# Building a nanobody interface on a biotin attachment protein

How does a binder grip a patch that is greasy in the middle and acidic around it? The site here combines a strand and nearby loops. Exposed valine, isoleucine and methionine side chains want to be covered away from water, while neighbouring glutamates and an aspartate want hydrogen bonds or positive charge. A side chain that suits one part can be wrong a few ångströms away.

The target is the biotin attachment protein from Dictyoglomus, possibly one domain of it. Proteins of this family carry biotin on a lysine. The binder is a nanobody, which reaches the target mainly through its CDR2 and CDR3 loops. Every structure and every outcome below is computed by a model; nothing has been measured in a lab.

Target sequence: MVKNIVMPKVSDVMENGTVTTWLKKEGEKIQKGEPLLEIEVEKAIMEIESEYDGYLRKILVKEGETVPVGTVLAYVTDTLDEEIPE

Starting nanobody sequence: QVQLQESGGGLVQAGGSLRVSCAASGRTSSIGVTAWFRQAPGKEREFLAAMNSEGMKMYGDSVRGRFTISRDYAKNSVDLQLDGLRPEDTAVYYCAAAESPDLTVNDALYEYWGQGTQVTVSS

A model of the two together, with the target as the first chain:
């Protein structure tokens, strides 16, 4: 099953966030609670943990990009052979 | 209805480490976010780190990589590990909390405050 990693809304006033660092690579196995990326909000850095066990399949938003809350940042699947959206 | 108490401050040599702890009492189940700030003499209060009830963490840029926020489930506290301390880190360290889980650097949005713990770093 394909699961989306999205830019989280961390406060009521947040509209955008910037991806600063991906801590995992495409194809890497990940566990729920594991640090997955860092984002910048309000000149502060947040560490975003994975909500899922699985494999990080595709990074859609690269380091340095600013995107709205809710933007899909990456795909996670239970296995490496699952199809993912283009 | 929430009381916060900091502990763990003290005197340490430059390059040393300390752990400061924030213990909460009262209606602690209503806490959505806990944060650490500091204030040095003659300076504005500075955001250091925050952790919300979902486990999301936010760090101020000036302390990223040196300070680590964590929850100690045995003590029911939110701790800040202070590593690589410098004389410029000398300040009163404050714990703050709010019922909203919003992560923010804005000290005006935190509803509950401790009295602070002094950290002094000697050269």
């Amino acid at each position: 099953m394909v699961k989306n990693i999205v830019m989280p809304k961390v406060s009521d006033v947040m509209e955008n966030g910037t991806v600063t660092t991906w801590l995992k690579k495409e194809g890497e196995k990940i566990q729920k609670g594991e640090p997955l990326l860092e984002i910048e909000v309000e000149k502060a850095i947040m560490e975003i943990e994975s909500e899922y066990d699985g494999y990080l399949r595709k990074i859609l938003v690269k380091e340095g990009e600013t995107v709205p809350v809710g933007t899909v940042l990456a795909y996670v699947t239970d296995t490496l052979d699952e199809e993912i959206p283009e | 209805q929430v009381q916060l108490q900091e502990s763990g401050g003290g005197l340490v040599q430059a390059g040393g480490s300390l752990r400061v702890s924030c213990a909460a009492s009262g209606r602690t189940s209503s806490i959505g976010v806990t944060a650490w700030f500091r204030q040095a003499p003659g300076k504005e209060r500075e955001f250091l780190a925050a952790m919300n009830s979902e486990g999301m963490k936010m760090y101020g840029d000036s302390v990223r990589g040196r300070f680590t926020i964590s929850r100690d489930y045995a003590k029911n506290s939110v701790d800040l590990q202070l590593d690589g301390l410098r004389p410029e880190d000398t300040a009163v360290y404050y714990c703050a909390a709010a019922e909203s889980p919003d992560l923010t650097v804005n000290d005006a949005l935190y509803e509950y405050w401790g009295q602070g713990t002094q950290v002094t770093v000697s050269s």

Numbering simply counts along each chain as shown, not by an antibody scheme.

In the starting model, binder residues M56 and M58 in CDR2 cover the target's hydrophobic patch, around V10, V41, A44 and M46. Binder Y59 pairs backbone to backbone with target I45, and framework R64 forms a salt bridge with target E38. In CDR3, D102 meets the target's S11 and D12, L103 meets V10 and M46, and T104 and V105 meet E42.

## M58V, D102W and T104G

If M58V, D102W and T104G were made together, would predicted binding to the target suffer? Yes, it would suffer badly, and the starting design stays the best so far. Before the changes, M58 packs against the target's V41, A44 and M46, D102 hydrogen-bonds to the backbone of D12, and T104 hydrogen-bonds to E42. The mutant has no reliably placed interface to compare. Glycine has no side chain to replace T104's hydrogen bond, which may contribute, but the three changes cannot be separated.

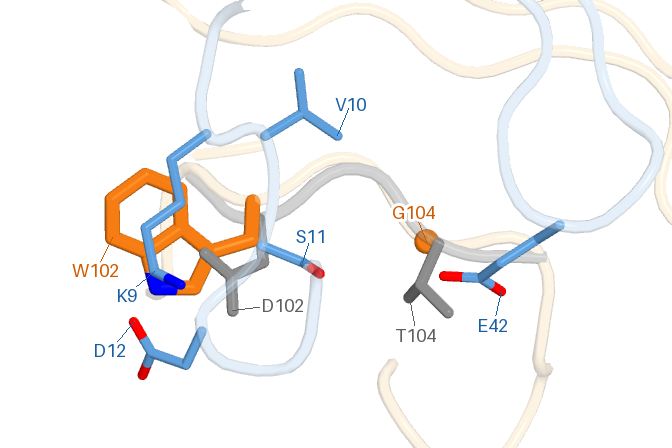
Close-up of D102W and T104G laid onto the earlier design's pose, with old side chains gray, new ones orange, and target residues K9, V10, S11, D12 and E42 blue. Each close-up shows one of several predicted models, with close polar atoms joined by dashes; the discussion ignores those that don't recur across predictions.

## V105T

Which direction does predicted binding move with V105T? Upward, by a clear step, so T105 is carried forward. V105 sits in CDR3 against the target's E42, touching it with its side chain and hydrogen-bonding to it through its backbone. T105 keeps the backbone bond and adds a second hydrogen bond to E42. The likely reason is that threonine, close to valine in size, brings a hydroxyl group to an acidic neighbour.

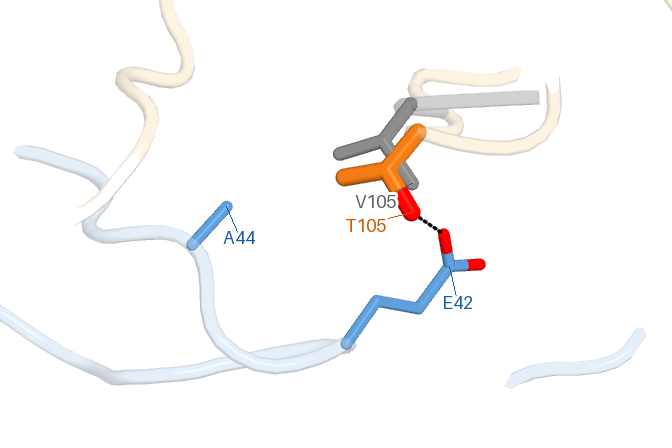
Close-up of V105T beside target residues E42 and A44.

## Y59N, P101E and L103H

Explain whether the mutant with Y59N, P101E and L103H is predicted to gain or lose affinity compared with the best design so far. It loses affinity, by a large margin, and is set aside. In the parent, Y59 pairs through its backbone with target I45, P101 lightly touches V10, and L103 both pairs with V10's backbone and packs on M46. None of these contacts can be read with confidence in the mutant. Putting a charged and a polar side chain near V10 and M46 probably suits that greasy surface poorly, though the blame cannot be divided among the changes.

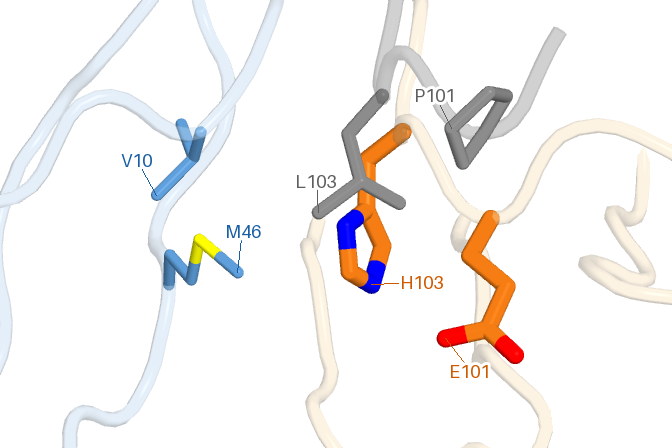
Close-up of P101E and L103H near target residues V10 and M46.

## K57V

Does the binder bind the target better with K57V, according to the model? No, worse, so K57 stays. This CDR2 residue lies at the edge of the interface, lightly touching the target's I45, M46 and E47. V57 still brushes M46 and E47 but loses I45, while T105 gains packing against E42 elsewhere. One plausible reason for the loss is charge: lysine is positive and suits an acidic neighbour such as E47, whereas valine is neutral.

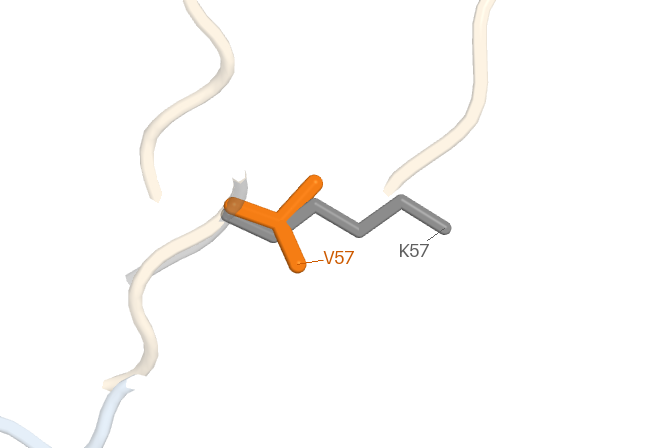
Close-up of K57V, where no target residue is close enough to be drawn.

## M56W, M58L and P101G

If M56W, M58L and P101G were made together, would predicted binding suffer? No, it would improve clearly, and all three changes are carried forward. In the parent, M56 packs only on target M46, while M58 covers V41, A44 and M46. In the mutant, W56 spreads over P8, V10 and M46, and L58 packs on A44, I45 and M46. G101 still lightly touches V10, as P101 did, while L103 gives up its packing on M46. The broad aromatic surface of tryptophan may help cover the patch, but the gain belongs to the set.

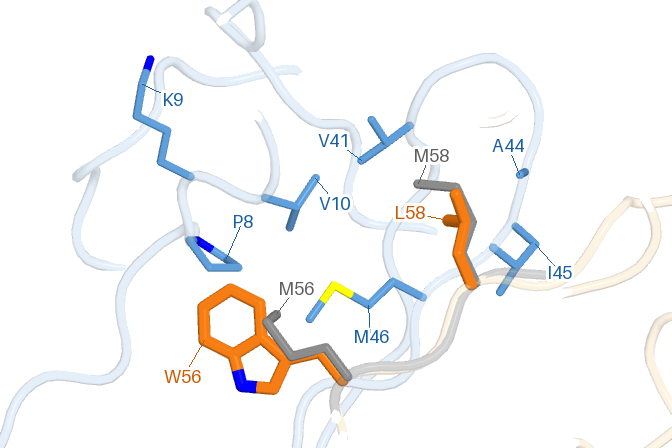
Close-up of M56W and M58L among target residues P8, K9, V10, V41, A44, I45 and M46.

## W56V, L58K and T104A

Which direction does predicted binding move with W56V, L58K and T104A? Downward, and steeply; the best design so far is unchanged. It has W56 across the target's P8, V10 and M46, L58 against A44, I45 and M46, and T104 hydrogen-bonded to E42. The model cannot settle the mutant into a dependable arrangement. A likely contributor is the loss of greasy cover, since valine is much smaller than tryptophan and lysine brings charge to a hydrophobic patch. The share owed to T104A remains unknown.

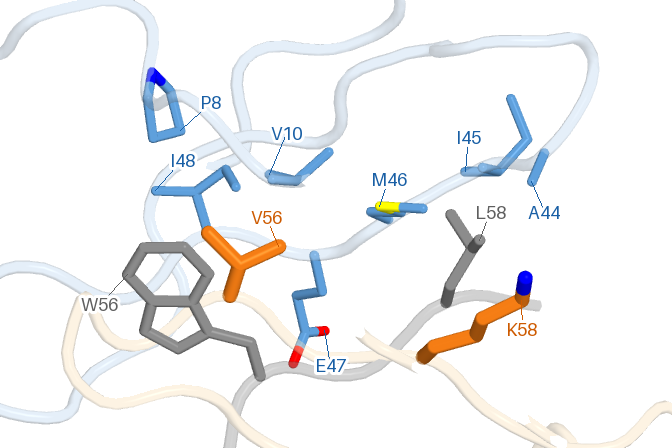
Close-up of W56V and L58K near target residues P8, V10, A44, I45, M46, E47 and I48.

## Y59L, L103I and N106V

Explain whether the mutant with Y59L, L103I and N106V is predicted to gain or lose affinity. It loses a great deal, so none of the three is kept. Beforehand, Y59 and L103 make backbone pairings with the target's I45 and V10, L103 also packs on V10, and N106 lightly touches E42. No trustworthy contacts emerge afterwards. L103I and Y59L both keep the side chain hydrophobic, so a simple loss of greasiness does not explain the fall, and the contacts do not show which change matters.

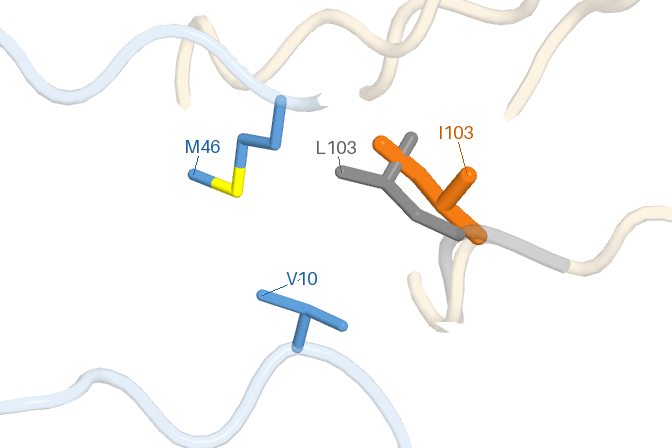
Close-up of L103I laid onto the earlier design's pose, near target residues V10 and M46.

## K57V in the W56, L58 and G101 background

Does the binder bind the target better with K57V now that its neighbours in CDR2 have changed? No, much worse by prediction, and K57 stays once more. K57 still makes only light contact with the target's I45, M46 and E47, yet V57 leaves the model without a firm placement. Losing a positive charge near E47 remains a reasonable explanation. Such slight contacts do not account for the size of the drop.

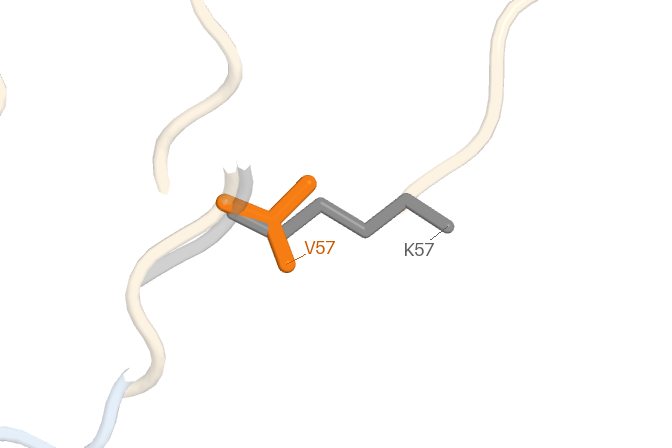
Close-up of K57V laid onto the earlier design's pose, with no target residue close enough to be drawn.

## D102N

If D102N were made, would predicted binding suffer? No, it would hold steady, and with no gain to carry forward, D102 stays. The aspartate packs on the target's S11 and hydrogen-bonds to the backbone of D12, although its negative charge also lies close to D12's own. N102 keeps the hydrogen bond and packs on both S11 and D12. Asparagine is nearly the same size and removes the like-charge clash, but that relief seems to earn little here.

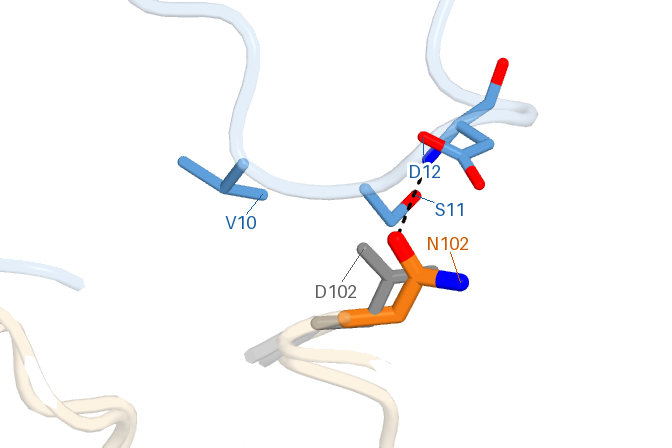
Close-up of D102N near target residues V10, S11 and D12.

## L103D

Which direction does predicted binding move with L103D? Sharply downward, so L103 remains. This single change tests a CDR3 residue that pairs backbone to backbone with target V10 and packs its side chain on the same valine. With D103, no interface is predicted with confidence. The probable reason is that a charged side chain is a poor replacement for a greasy one against V10.

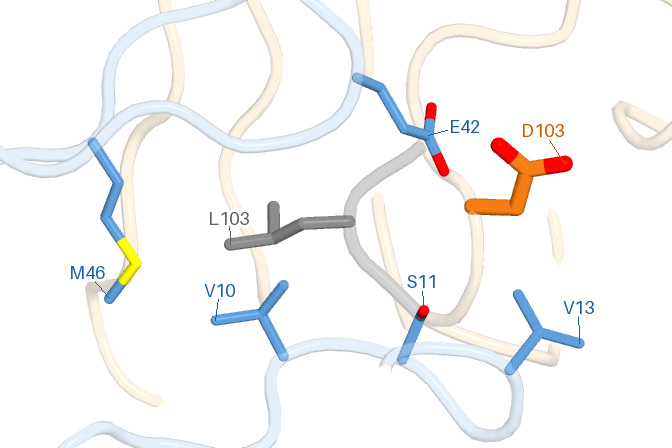
Close-up of L103D laid onto the earlier design's pose, near target residues V10, S11, V13, E42 and M46.

## T104I

Explain whether the T104I mutant is predicted to gain or lose affinity compared with the best design so far. It loses affinity heavily, and T104 is retained. In the parent, T104 hydrogen-bonds to the target's E42. Isoleucine has no group in its side chain that can do so, and it places a bulkier, greasy surface near an acid. That mismatch is the likely cause, although the mutant's own contacts are too uncertain to confirm it.

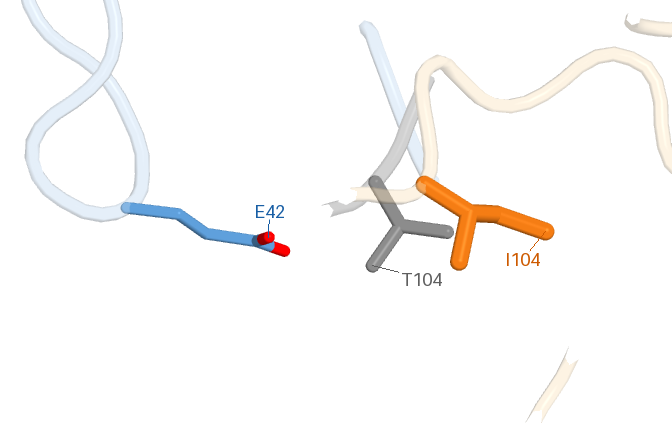
Close-up of T104I laid onto the earlier design's pose, near target residue E42.

## K57Y

Does the binder bind the target better with K57Y, by the model's reckoning? No, far worse, and the change is dropped. K57 touches the target's I45, M46 and E47 only lightly, and Y57 yields no dependable set of contacts. Tyrosine is large and aromatic, but like valine it lacks lysine's positive charge. Losing that charge near E47 is therefore an explanation that fits both replacements.

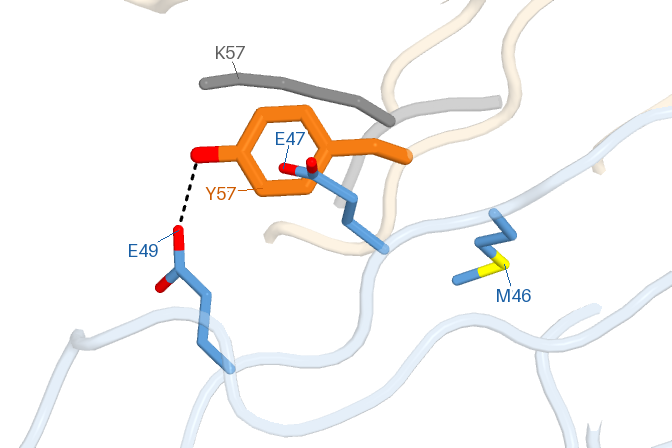
Close-up of K57Y near target residues M46, E47 and E49.

## T105N

If T105N were made, would predicted binding suffer? Yes, severely, so T105 stays. It holds the target's E42 twice, through a backbone hydrogen bond and through its side chain. Asparagine is also polar and able to hydrogen-bond, yet the model finds no convincing placement for the mutant. Polarity alone is evidently not enough at this position, and the contacts do not reveal what else is missing.

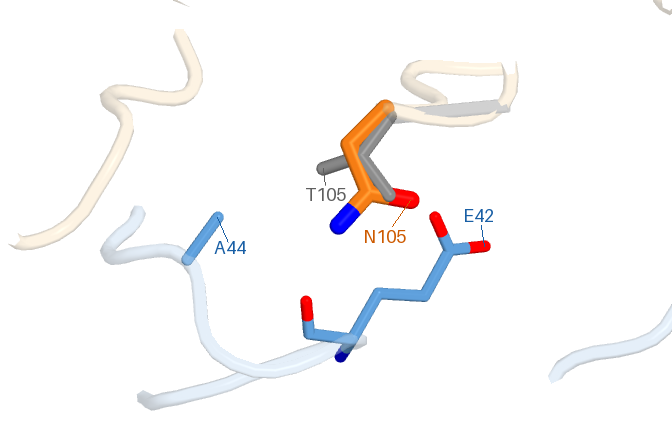
Close-up of T105N laid onto the earlier design's pose, near target residues E42 and A44.

## W56G, Y59N and L103F

Which direction does predicted binding move with W56G, Y59N and L103F? Down, a long way, and the best design so far stands. W56 covers the target's P8, V10 and M46, Y59 pairs with I45, and L103 pairs with and packs on V10. These contacts have no reliable counterpart in the mutant. Glycine strips away all of tryptophan's hydrophobic cover, which probably hurts, but the effects of Y59N and L103F are not isolated.

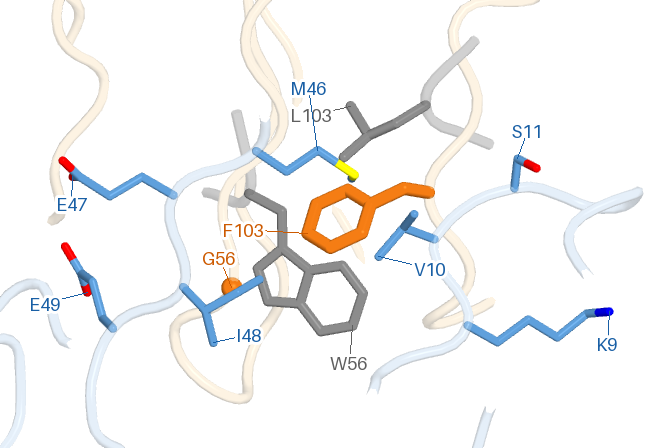
Close-up of W56G and L103F near target residues K9, V10, S11, M46, E47, I48 and E49.

## Y59V

Explain whether the Y59V mutant is predicted to gain or lose affinity. It gains, by a clear step, and V59 is carried forward. Y59 meets the target's I45 through a backbone-to-backbone hydrogen bond, and V59 makes the same one. Because that bond does not rely on the side chain, a smaller residue can plausibly be accommodated. Why it should be better, rather than merely equal, is not visible in the contacts.

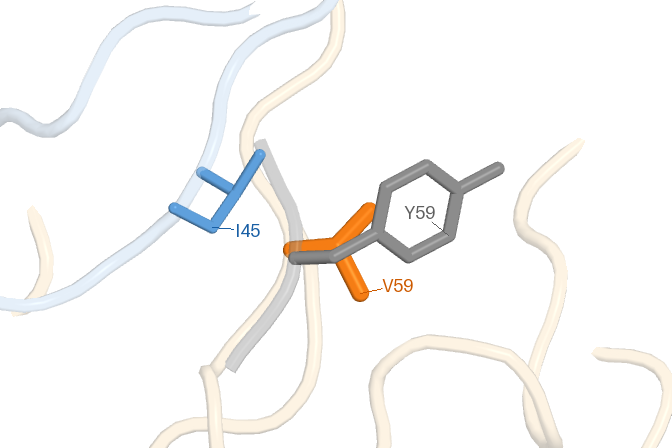
Close-up of Y59V near target residue I45.

## T105I

Does the binder bind the target better with T105I, as predicted? No, far worse, so T105 is kept. I105 preserves the backbone hydrogen bond to the target's E42 and still packs on it, but the side-chain hydrogen bond is gone. Elsewhere, binder D61 now lies close to target E40, two negative charges together. Losing the hydroxyl beside an acid probably contributes to the drop.

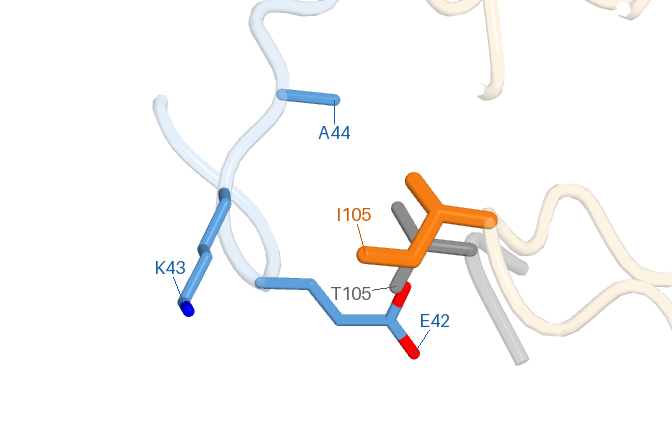
Close-up of T105I near target residues E42, K43 and A44.

## T105L

If T105L were made, would predicted binding suffer? Yes, by a wide margin, and the change is rejected. T105 offers the target's E42 a backbone hydrogen bond, a side-chain hydrogen bond and packing. Leucine cannot supply the side-chain bond, and the model gives no confident view of what remains. As with isoleucine, a larger greasy side chain without a hydroxyl seems a poor partner for this glutamate.

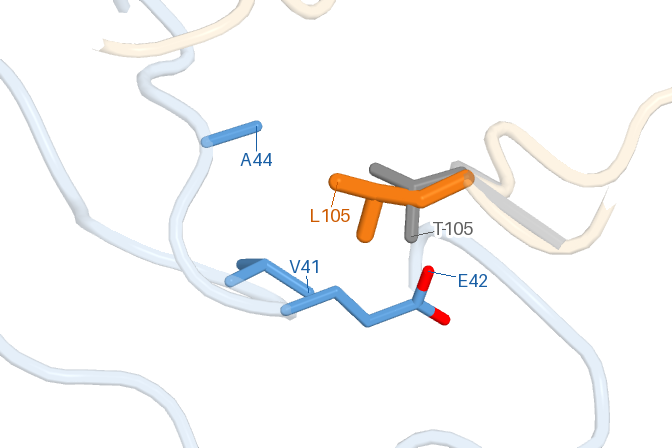
Close-up of T105L laid onto the earlier design's pose, near target residues V41, E42 and A44.

## D102H, L103Y and T105K

Which direction does predicted binding move with D102H, L103Y and T105K? Strongly downward, leaving the best design so far in place. There, D102 packs on the target's S11 and D12 and bonds to D12's backbone, L103 pairs with and packs on V10, and T105 holds E42. The mutant shows no settled interface. Lysine could in principle attract E42, so charge matching at one position does not rescue the set; the contacts cannot say which change does the harm.

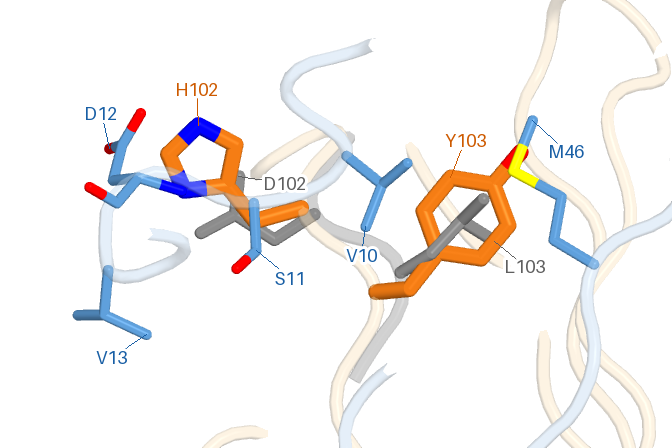
Close-up of D102H and L103Y laid onto the earlier design's pose, near target residues V10, S11, D12, V13 and M46.

## The best design overall

The best design combines V105T, M56W, M58L, P101G and Y59V. It is predicted to bind far better than the starting nanobody, with moderate confidence in the modelled interface.

Final nanobody sequence: QVQLQESGGGLVQAGGSLRVSCAASGRTSSIGVTAWFRQAPGKEREFLAAMNSEGWKLVGDSVRGRFTISRDYAKNSVDLQLDGLRPEDTAVYYCAAAESGDLTTNDALYEYWGQGTQVTVSS

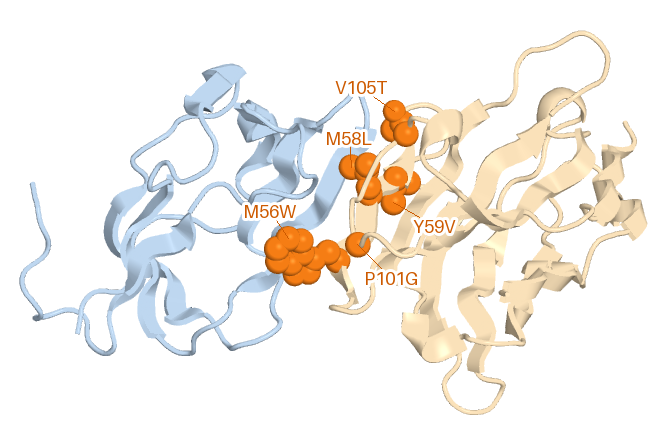
The whole final complex, with the target pale blue, the binder pale orange, and the side chains that differ from the start shown as orange spheres.

## What this target wants from a binder

The predictions favor hydrophobic cover from CDR2 over the target's central patch. W56 spans P8, V10 and M46, while L58 covers A44, I45 and M46. Their gain arrived together with P101G, so no single change earns the credit. Small residues at 56 and a charged one at 58 appear only in combinations that fail, which makes them doubtful choices rather than proven faults.

At 57, keep lysine: both valine and tyrosine are predicted to weaken binding, and the target's nearby E47 offers a plausible reason. At 59, valine is favored over tyrosine, with the backbone pairing to I45 intact. Asparagine and leucine there were tried only alongside other changes.

In CDR3, leucine at 103 suits V10, and aspartate is clearly disfavored there. Histidine, isoleucine, phenylalanine and tyrosine also fail, but always in company. At 102, aspartate and asparagine are predicted to serve equally well, each bonding to D12's backbone.

The target's E42 wants small side chains with a hydroxyl. Threonine is favored at both 104 and 105; isoleucine fails at either, and leucine and asparagine fail at 105. Swapping in a greasy or merely polar residue is therefore a risk. Finally, R64 keeps its salt bridge to E38 in the final model. It was never varied, so its importance is untested, but opposite charges make it a sensible contact to preserve.